Student: The target is dynein light chain from Cyclophyllidea.

Target sequence: MMNTKMMKDEVFKQDMTDEMLSACQRAARQALNEQSSYGNQTNKEQTLASYVRKQLEKQYPGTWSCVCGQRFGSEIAYVKDNFAFFSVDGMSFMVFKAAEYR

Starting minibinder sequence: SGKLYELQITFINQTDDQVVAKISVPGLPPMRLFIEPRETVAVDMLVPARDLEVDIKVTNAADPDEVLVEKTIYAGPNIIHIKPKGQ

Here is the predicted structure of the unmutated complex.
């Protein structure tokens, strides 16, 4: 019996193009790389989430949200084709465009 | 159309239980987050007003009647410490 677990990078749920997912993953990787230069933090998950959201809003229209943590689940409403839940280096990111309200 | 304001929420689960954080932002679908024991989760989003009232309710995932946090927050940085029931 073999049990091989890769906890570093995984995709848990994707409702977006592969190109967009790659952009999300790059933003998350970049956020983690930038954070390593900050030293000790008491609010690192907030910094990661903020970085990823801002990067996505530079590339894609609409209002984006990001949730970040080592382990969590969620139940949210989002705009179809604009959702990803994945991990990079053991940190989980949920990225989505909130449904627009009129 | 108007200016947008950052709403930052850091949930720090200081309990040994899984909890559910419900975030109710007027005009948006509610968000429910399951947070593992002793873990931290952060939310970063934009809202249309600084004084928009955002309701936070955190319950024990195994017992929805056990409310650990219930408060109203506003745009800007917010830290929610979720502590074991002892009040």
């Amino acid at each position: 019996m073999m049990n091989t677990k890769m906890m570093k990078d995984e995709v848990f749920k994707q409702d977006m193009t592969d190109e967009m997912l790659s952009a999300c993953q790059r933003a998350a990787r970049q956020a983690l790389n930038e954070q390593s230069s900050y030293g000790n933090q008491t609010n690192k998950e907030q910094t990661l989430a903020s970085y990823v959201r801002k990067q996505l809003e530079k590339q894609y229209p609409g209002t984006w949200s990001c949730v970040c943590g080592q382990r969590f689940g969620s139940e949210i409403a989002y705009v179809k084709d604009n959702f990803a839940f994945f991990s990079v280096d053991g940190m989980s990111f949920m990225v989505f465009k909130a449904a627009e309200y009129r | 159309s108007g200016k947008l304001y950052e709403l930052q929420i850091t949930f720090i689960n200081q309990t040994d239980d899984q909890v559910v954080a419900k975030i109710s932002v007027p005009g948006l679908p509610p968000m429910r987050l399951f947070i593992e024991p002793r873990e931290t989760v952060a939310v970063d989003m934009l809202v249309p007003a600084r004084d928009l009232e955002v309701d936070i309710k955190v319950t024990n995932a195994a017992d929805p009647d056990e409310v650990l946090v219930e408060k109203t927050i506003y745009a800007g940085p917010n830290i929610i410490h979720i502590k074991p029931k002892g009040q």

Tutor: Every structure and every verdict on binding here comes from a computed prediction, with nothing measured.

Student: What does the first step, binder alanine 42 to serine, do?

Tutor: The modelled interaction gets much stronger, and this becomes the working design. In binder strand 4, Ala42 rests against target Glu45 and Gln46 and pairs its backbone with target Cys68. Serine keeps all that and adds a hydrogen bond to the backbone of Gln46. The likely benefit is a hydroxyl small enough to fit without disturbing the strand pairing.

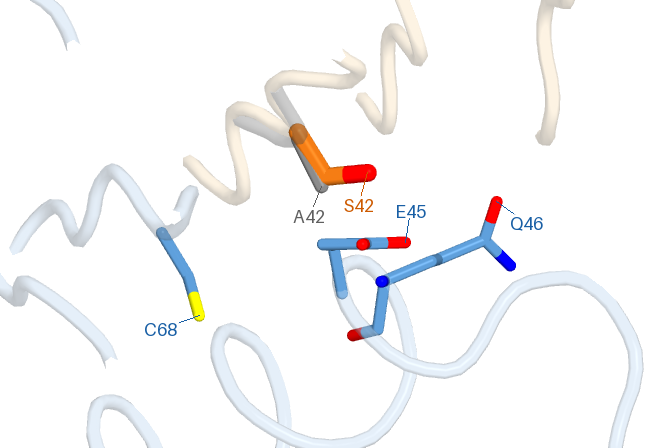
Alanine 42 to serine, with the old side chain gray, the new one orange, and target Glu45, Gln46 and Cys68 blue. These views use one predicted model apiece and draw its polar contacts as dashes; the description keeps to bonds found in a majority of the models.

Student: With Ser42 in place, what about methionine 31 to serine?

Tutor: That is predicted to weaken binding greatly. Met31, in binder strand 3, lies against target Ile76 and Phe96. The serine variant cannot be placed reliably, so its contacts are unknown, but a short polar side chain probably cannot cover that hydrophobic patch. Methionine stays.

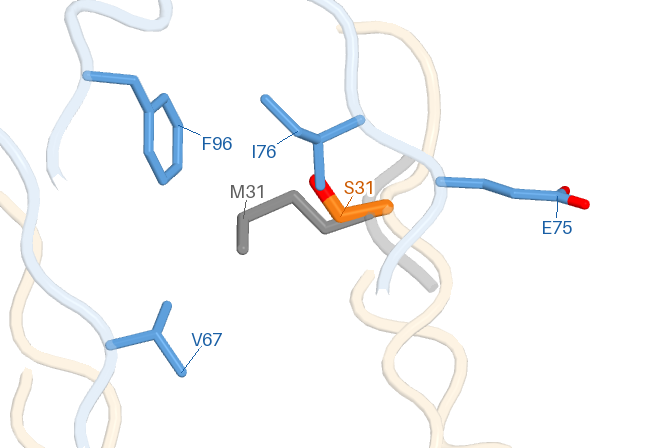
Methionine 31 to serine, overlaid on the earlier pose, with target Val67, Glu75, Ile76 and Phe96.

Student: How does glutamate 6 to tryptophan fare, in binder strand 1?

Tutor: It is a far poorer predicted binder and is dropped. Glu6 forms salt bridges with Arg53 and Lys54 on a target helix. Tryptophan cannot supply the negative charge, and it meets target Lys13 instead as the pose shifts. Binder Glu39 also loses its salt bridge to target Arg71, and binder Leu46 comes away from Arg53.

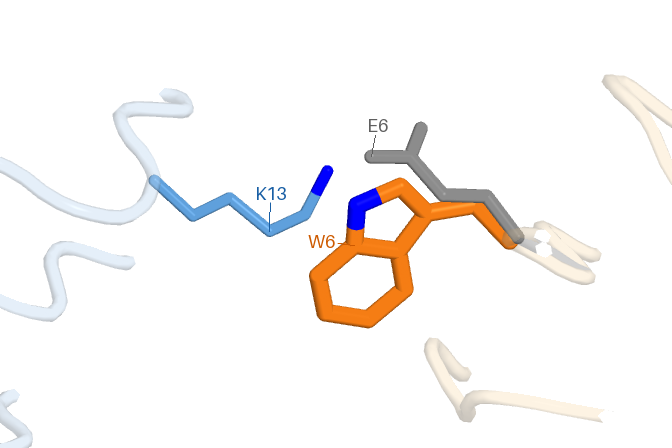
Glutamate 6 to tryptophan beside target Lys13, with the old binder overlaid on the new pose.

Student: And phenylalanine 34 to tyrosine, in binder strand 3?

Tutor: It underperforms badly in silico, so Phe34 is retained. Both residues make a backbone hydrogen bond with target Gly73 and lie against Gly73 and Ser74, but tyrosine loses the contact with target Glu75. The added hydroxyl may be hard to accommodate, though so small a change in contacts does not fully explain the drop.

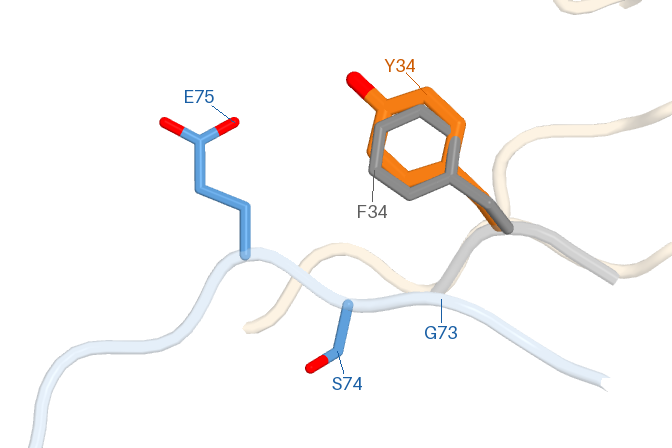
Phenylalanine 34 to tyrosine, with target Gly73, Ser74 and Glu75.

Student: What happens with binder glutamate 6 to tyrosine?

Tutor: This substitution is expected to reduce affinity sharply. The salt bridges to target Arg53 and Lys54 disappear, and tyrosine finds no lasting partner on the target. Since both aromatic replacements do poorly, the negative charge is probably what matters here. The working design keeps Glu6.

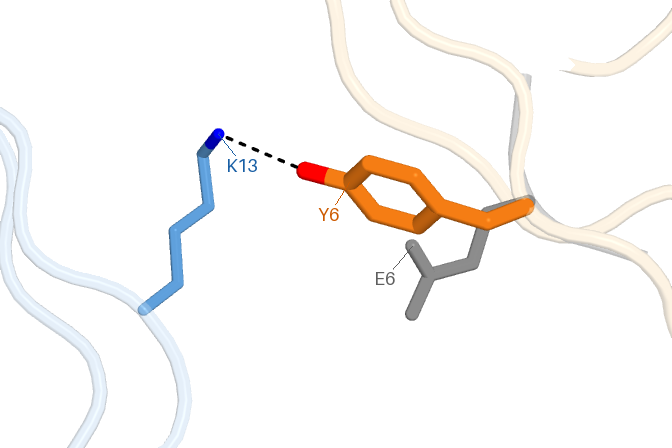
Glutamate 6 to tyrosine, with target Lys13 and the old binder overlaid on the new pose.

Student: What about aspartate 44 to tyrosine, in binder strand 4?

Tutor: The modelled interaction gets much weaker, and Asp44 stays. Tyrosine still touches target Ala49, Ser50 and Arg53 and keeps the backbone hydrogen bond to target Cys66, but the aspartate's salt bridge with Arg53 is gone. So are those from binder Glu6 to target Arg53 and Lys54, and from binder Glu39 to target Arg71. A new contact between binder Leu4 and target Thr63 apparently cannot make up for the lost charge pairing.

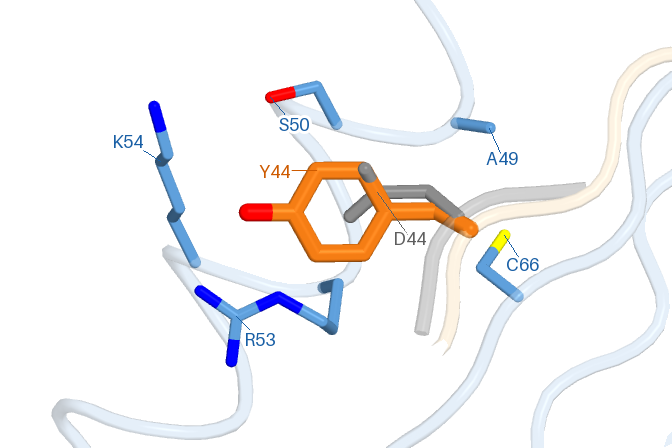
Aspartate 44 to tyrosine, with target Ala49, Ser50, Arg53, Lys54 and Cys66.

Student: Next door on the binder, how does methionine 45 to tryptophan do?

Tutor: Predicted binding is about the same. Met45 only grazes target Arg53, Trp64 and Ser65, whereas tryptophan settles against target Ser65, Phe96 and Ala98 and hydrogen bonds to Tyr101. There seems to be room for a large ring, but the added contacts bring no clear benefit, and the substitution is not carried forward.

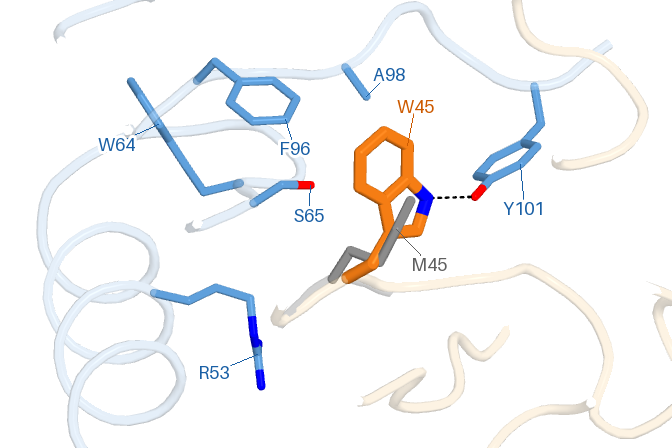
Methionine 45 to tryptophan, with target Arg53, Trp64, Ser65, Phe96, Ala98 and Tyr101.

Student: And methionine 45 to glutamine?

Tutor: That gives a much poorer predicted binder, so the working design keeps Met45. No trustworthy pose emerges for the variant, and methionine's faint contacts with target Arg53, Trp64 and Ser65 do not explain the loss. Because tryptophan is tolerated while glutamine, close to methionine in size, is not, the position may need hydrophobic character, either for the interface or for the binder's own fold.

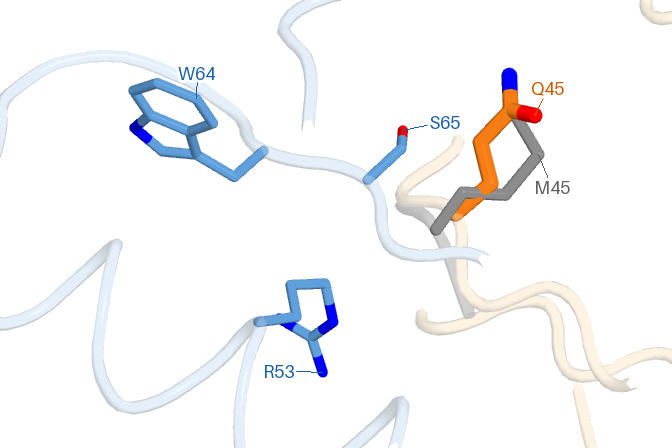
Methionine 45 to glutamine, overlaid on the earlier pose, with target Arg53, Trp64 and Ser65.

Student: What comes of leucine 33 to isoleucine, in binder strand 3?

Tutor: It is predicted to weaken binding by a wide margin and is set aside. Leu33 sits against target Val67. Isoleucine loses that contact and merely brushes target Ala77, Ala99, Glu100 and Tyr101, while binder Glu39 loses its salt bridge to target Arg71. The side chains are isomers, so shape is the likely cause: isoleucine branches next to the backbone and may not fit where leucine does.

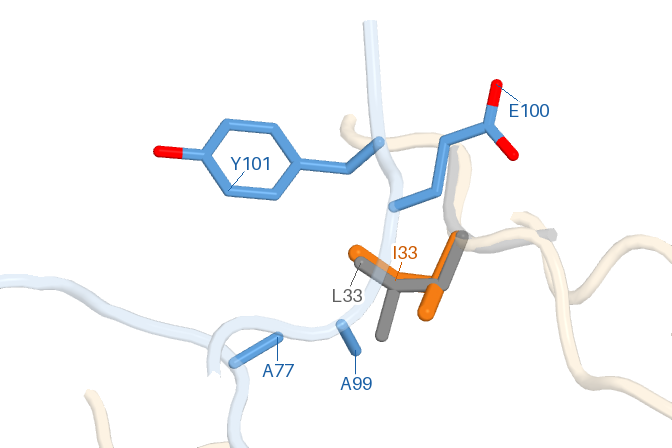
Leucine 33 to isoleucine, with target Ala77, Ala99, Glu100 and Tyr101 and the old binder overlaid on the new pose.

Student: How about proline 29 to alanine, in a binder loop?

Tutor: This step is expected to enhance affinity, and Ala29 joins Ser42 in the working design. Proline leans on target Ala77, whereas alanine makes a backbone hydrogen bond with target Ala99. Binder Gly27 also gains one with target Tyr101. Proline has no amide hydrogen and restricts the backbone, so replacing it plausibly lets the loop pair with this stretch of the target.

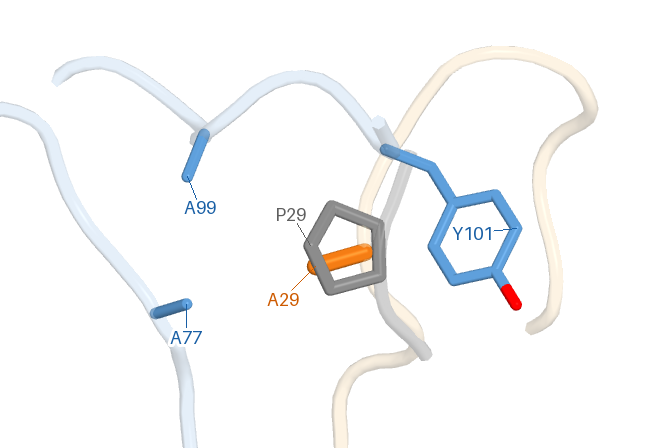
Proline 29 to alanine, with target Ala77, Ala99 and Tyr101.

Student: From that design, what does valine 41 to tyrosine do?

Tutor: In silico it underperforms heavily, so valine remains. Val41, in binder strand 4, contacts target Phe72. Tyrosine reaches target Gly69, Arg71 and Phe72 and hydrogen bonds to the backbone of Arg71 and Phe72, but binder Glu39 loses touch with Arg71. The contacts alone do not explain the result; the ring may be too bulky for this spot.

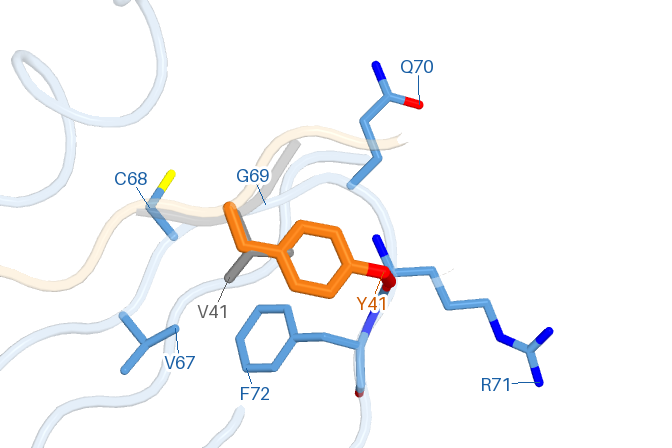
Valine 41 to tyrosine, with the target stretch from Val67 to Phe72.

Student: What about arginine 32 to alanine, in binder strand 3?

Tutor: The modelled interaction is essentially unchanged. In the working design, Arg32 holds target Glu75 through a backbone hydrogen bond, which alanine also makes. Binder Ala29 additionally settles against target Ala99. The backbone seems to matter more than the side chain at position 32, but with no gain, arginine stays.

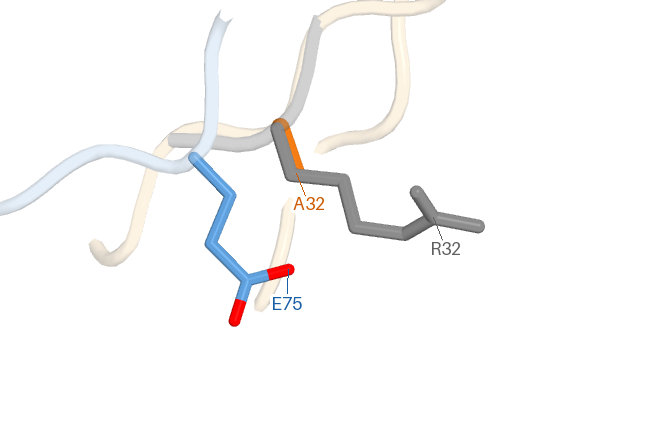
Arginine 32 to alanine, with target Glu75.

Student: And isoleucine 35 to serine, in the same strand?

Tutor: Expected affinity hardly moves, and Ile35 is kept. Isoleucine only skims target Arg71, and serine has no consistent target contact. Elsewhere, binder Leu33 gains a contact with target Ser74 while binder Glu39 loses its contact with Arg71. This side chain appears to contribute little to the interface.

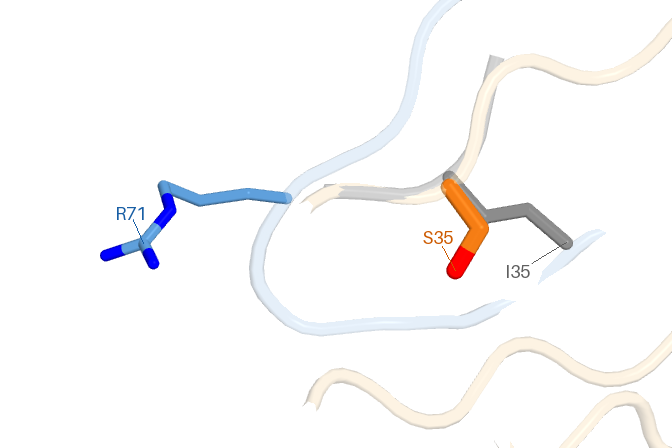
Isoleucine 35 to serine, with target Arg71.

Student: Back in the binder loop, how does alanine 29 to tyrosine compare?

Tutor: It is about as good a predicted binder, so Ala29 stays. Tyrosine preserves the backbone hydrogen bond to target Ala99 and adds contacts with target Ala77, Ala99, Glu100 and Tyr101. That small and large side chains do equally well suggests the earlier gain comes from removing proline.

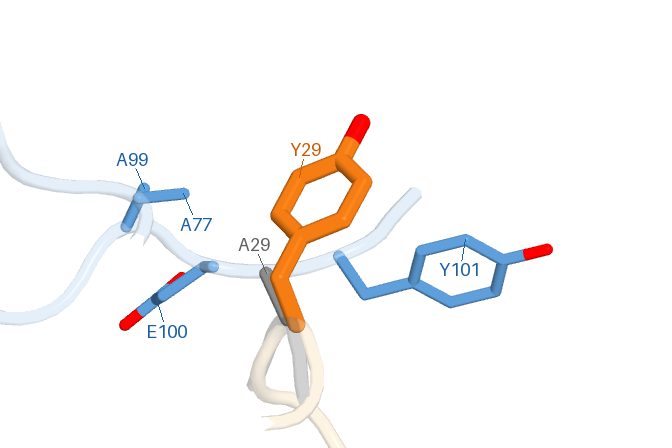
Alanine 29 to tyrosine, with target Ala77, Ala99, Glu100 and Tyr101.

Student: What happens with binder valine 41 to isoleucine?

Tutor: It performs on a par with the working design in silico and is not adopted. Isoleucine keeps the contact with target Phe72 and extends to target Gly69, while binder Leu33 picks up target Ser74. Set beside the tyrosine result, this suggests the site accepts a slightly larger aliphatic side chain without rewarding it.

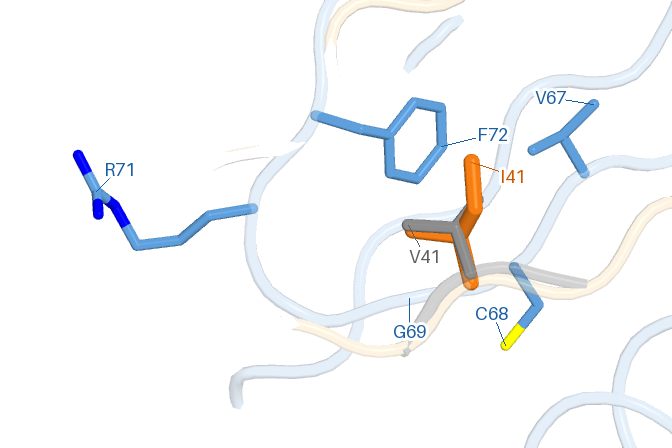
Valine 41 to isoleucine, with target Val67, Cys68, Gly69, Arg71 and Phe72.

Student: And glutamate 36 to isoleucine, in a binder loop?

Tutor: Predicted binding holds about level, and Glu36 remains. Glutamate both lies against target Arg71 and forms a salt bridge with it, while isoleucine keeps only the packing. Binder Glu39 loses its contact with Arg71 too. This charge pair therefore looks dispensable, unlike those at the target helix.

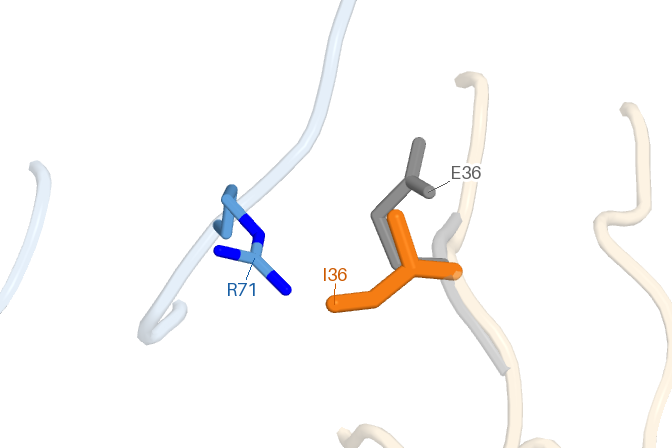
Glutamate 36 to isoleucine, with target Arg71.

Student: Which design comes out best overall?

Tutor: The one combining alanine 42 to serine with proline 29 to alanine. It far outperforms the starting design in silico, and its interface is predicted with confidence.

Final sequence: SGKLYELQITFINQTDDQVVAKISVPGLAPMRLFIEPRETVSVDMLVPARDLEVDIKVTNAADPDEVLVEKTIYAGPNIIHIKPKGQ

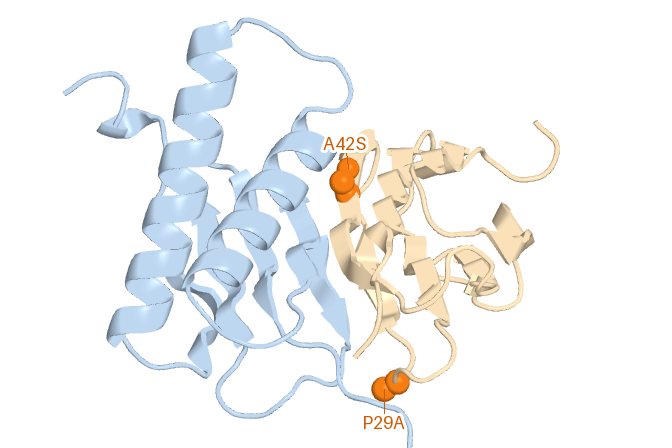
The whole final complex, with the target pale blue, the binder pale orange, and the side chains of binder Ala29 and Ser42 as orange spheres.

Student: So what does this target want from a binder?

Tutor: The predictions favor extensive backbone pairing. Binder Ser42 and Asp44 pair with target Cys68 and Cys66, binder Arg32 and Phe34 with target Glu75 and Gly73, and binder Gly27 and Ala29 with target Tyr101 and Ala99. On that framework, they favor a small hydroxyl at binder position 42 and a residue with a free backbone amide, such as alanine or tyrosine, at 29.

They also favor acidic side chains at binder positions 6 and 44, facing the target's Arg53 and Lys54 patch, and closely fitting hydrophobic ones elsewhere: binder Met31 on target Ile76 and Phe96, Leu33 on target Val67, Phe34 along target Gly73 to Glu75, valine or isoleucine at 41 beside target Phe72, and methionine or tryptophan at 45. Binder positions 32, 35 and 36 each tolerate the substitution tried.

In the binder, the predictions argue against proline at 29, aromatics in place of the acids at 6 and 44, polar replacements at 31 and 45, isoleucine at 33, and tyrosine at 34 or 41. Extra contacts from a bigger side chain do not by themselves make a better predicted binder.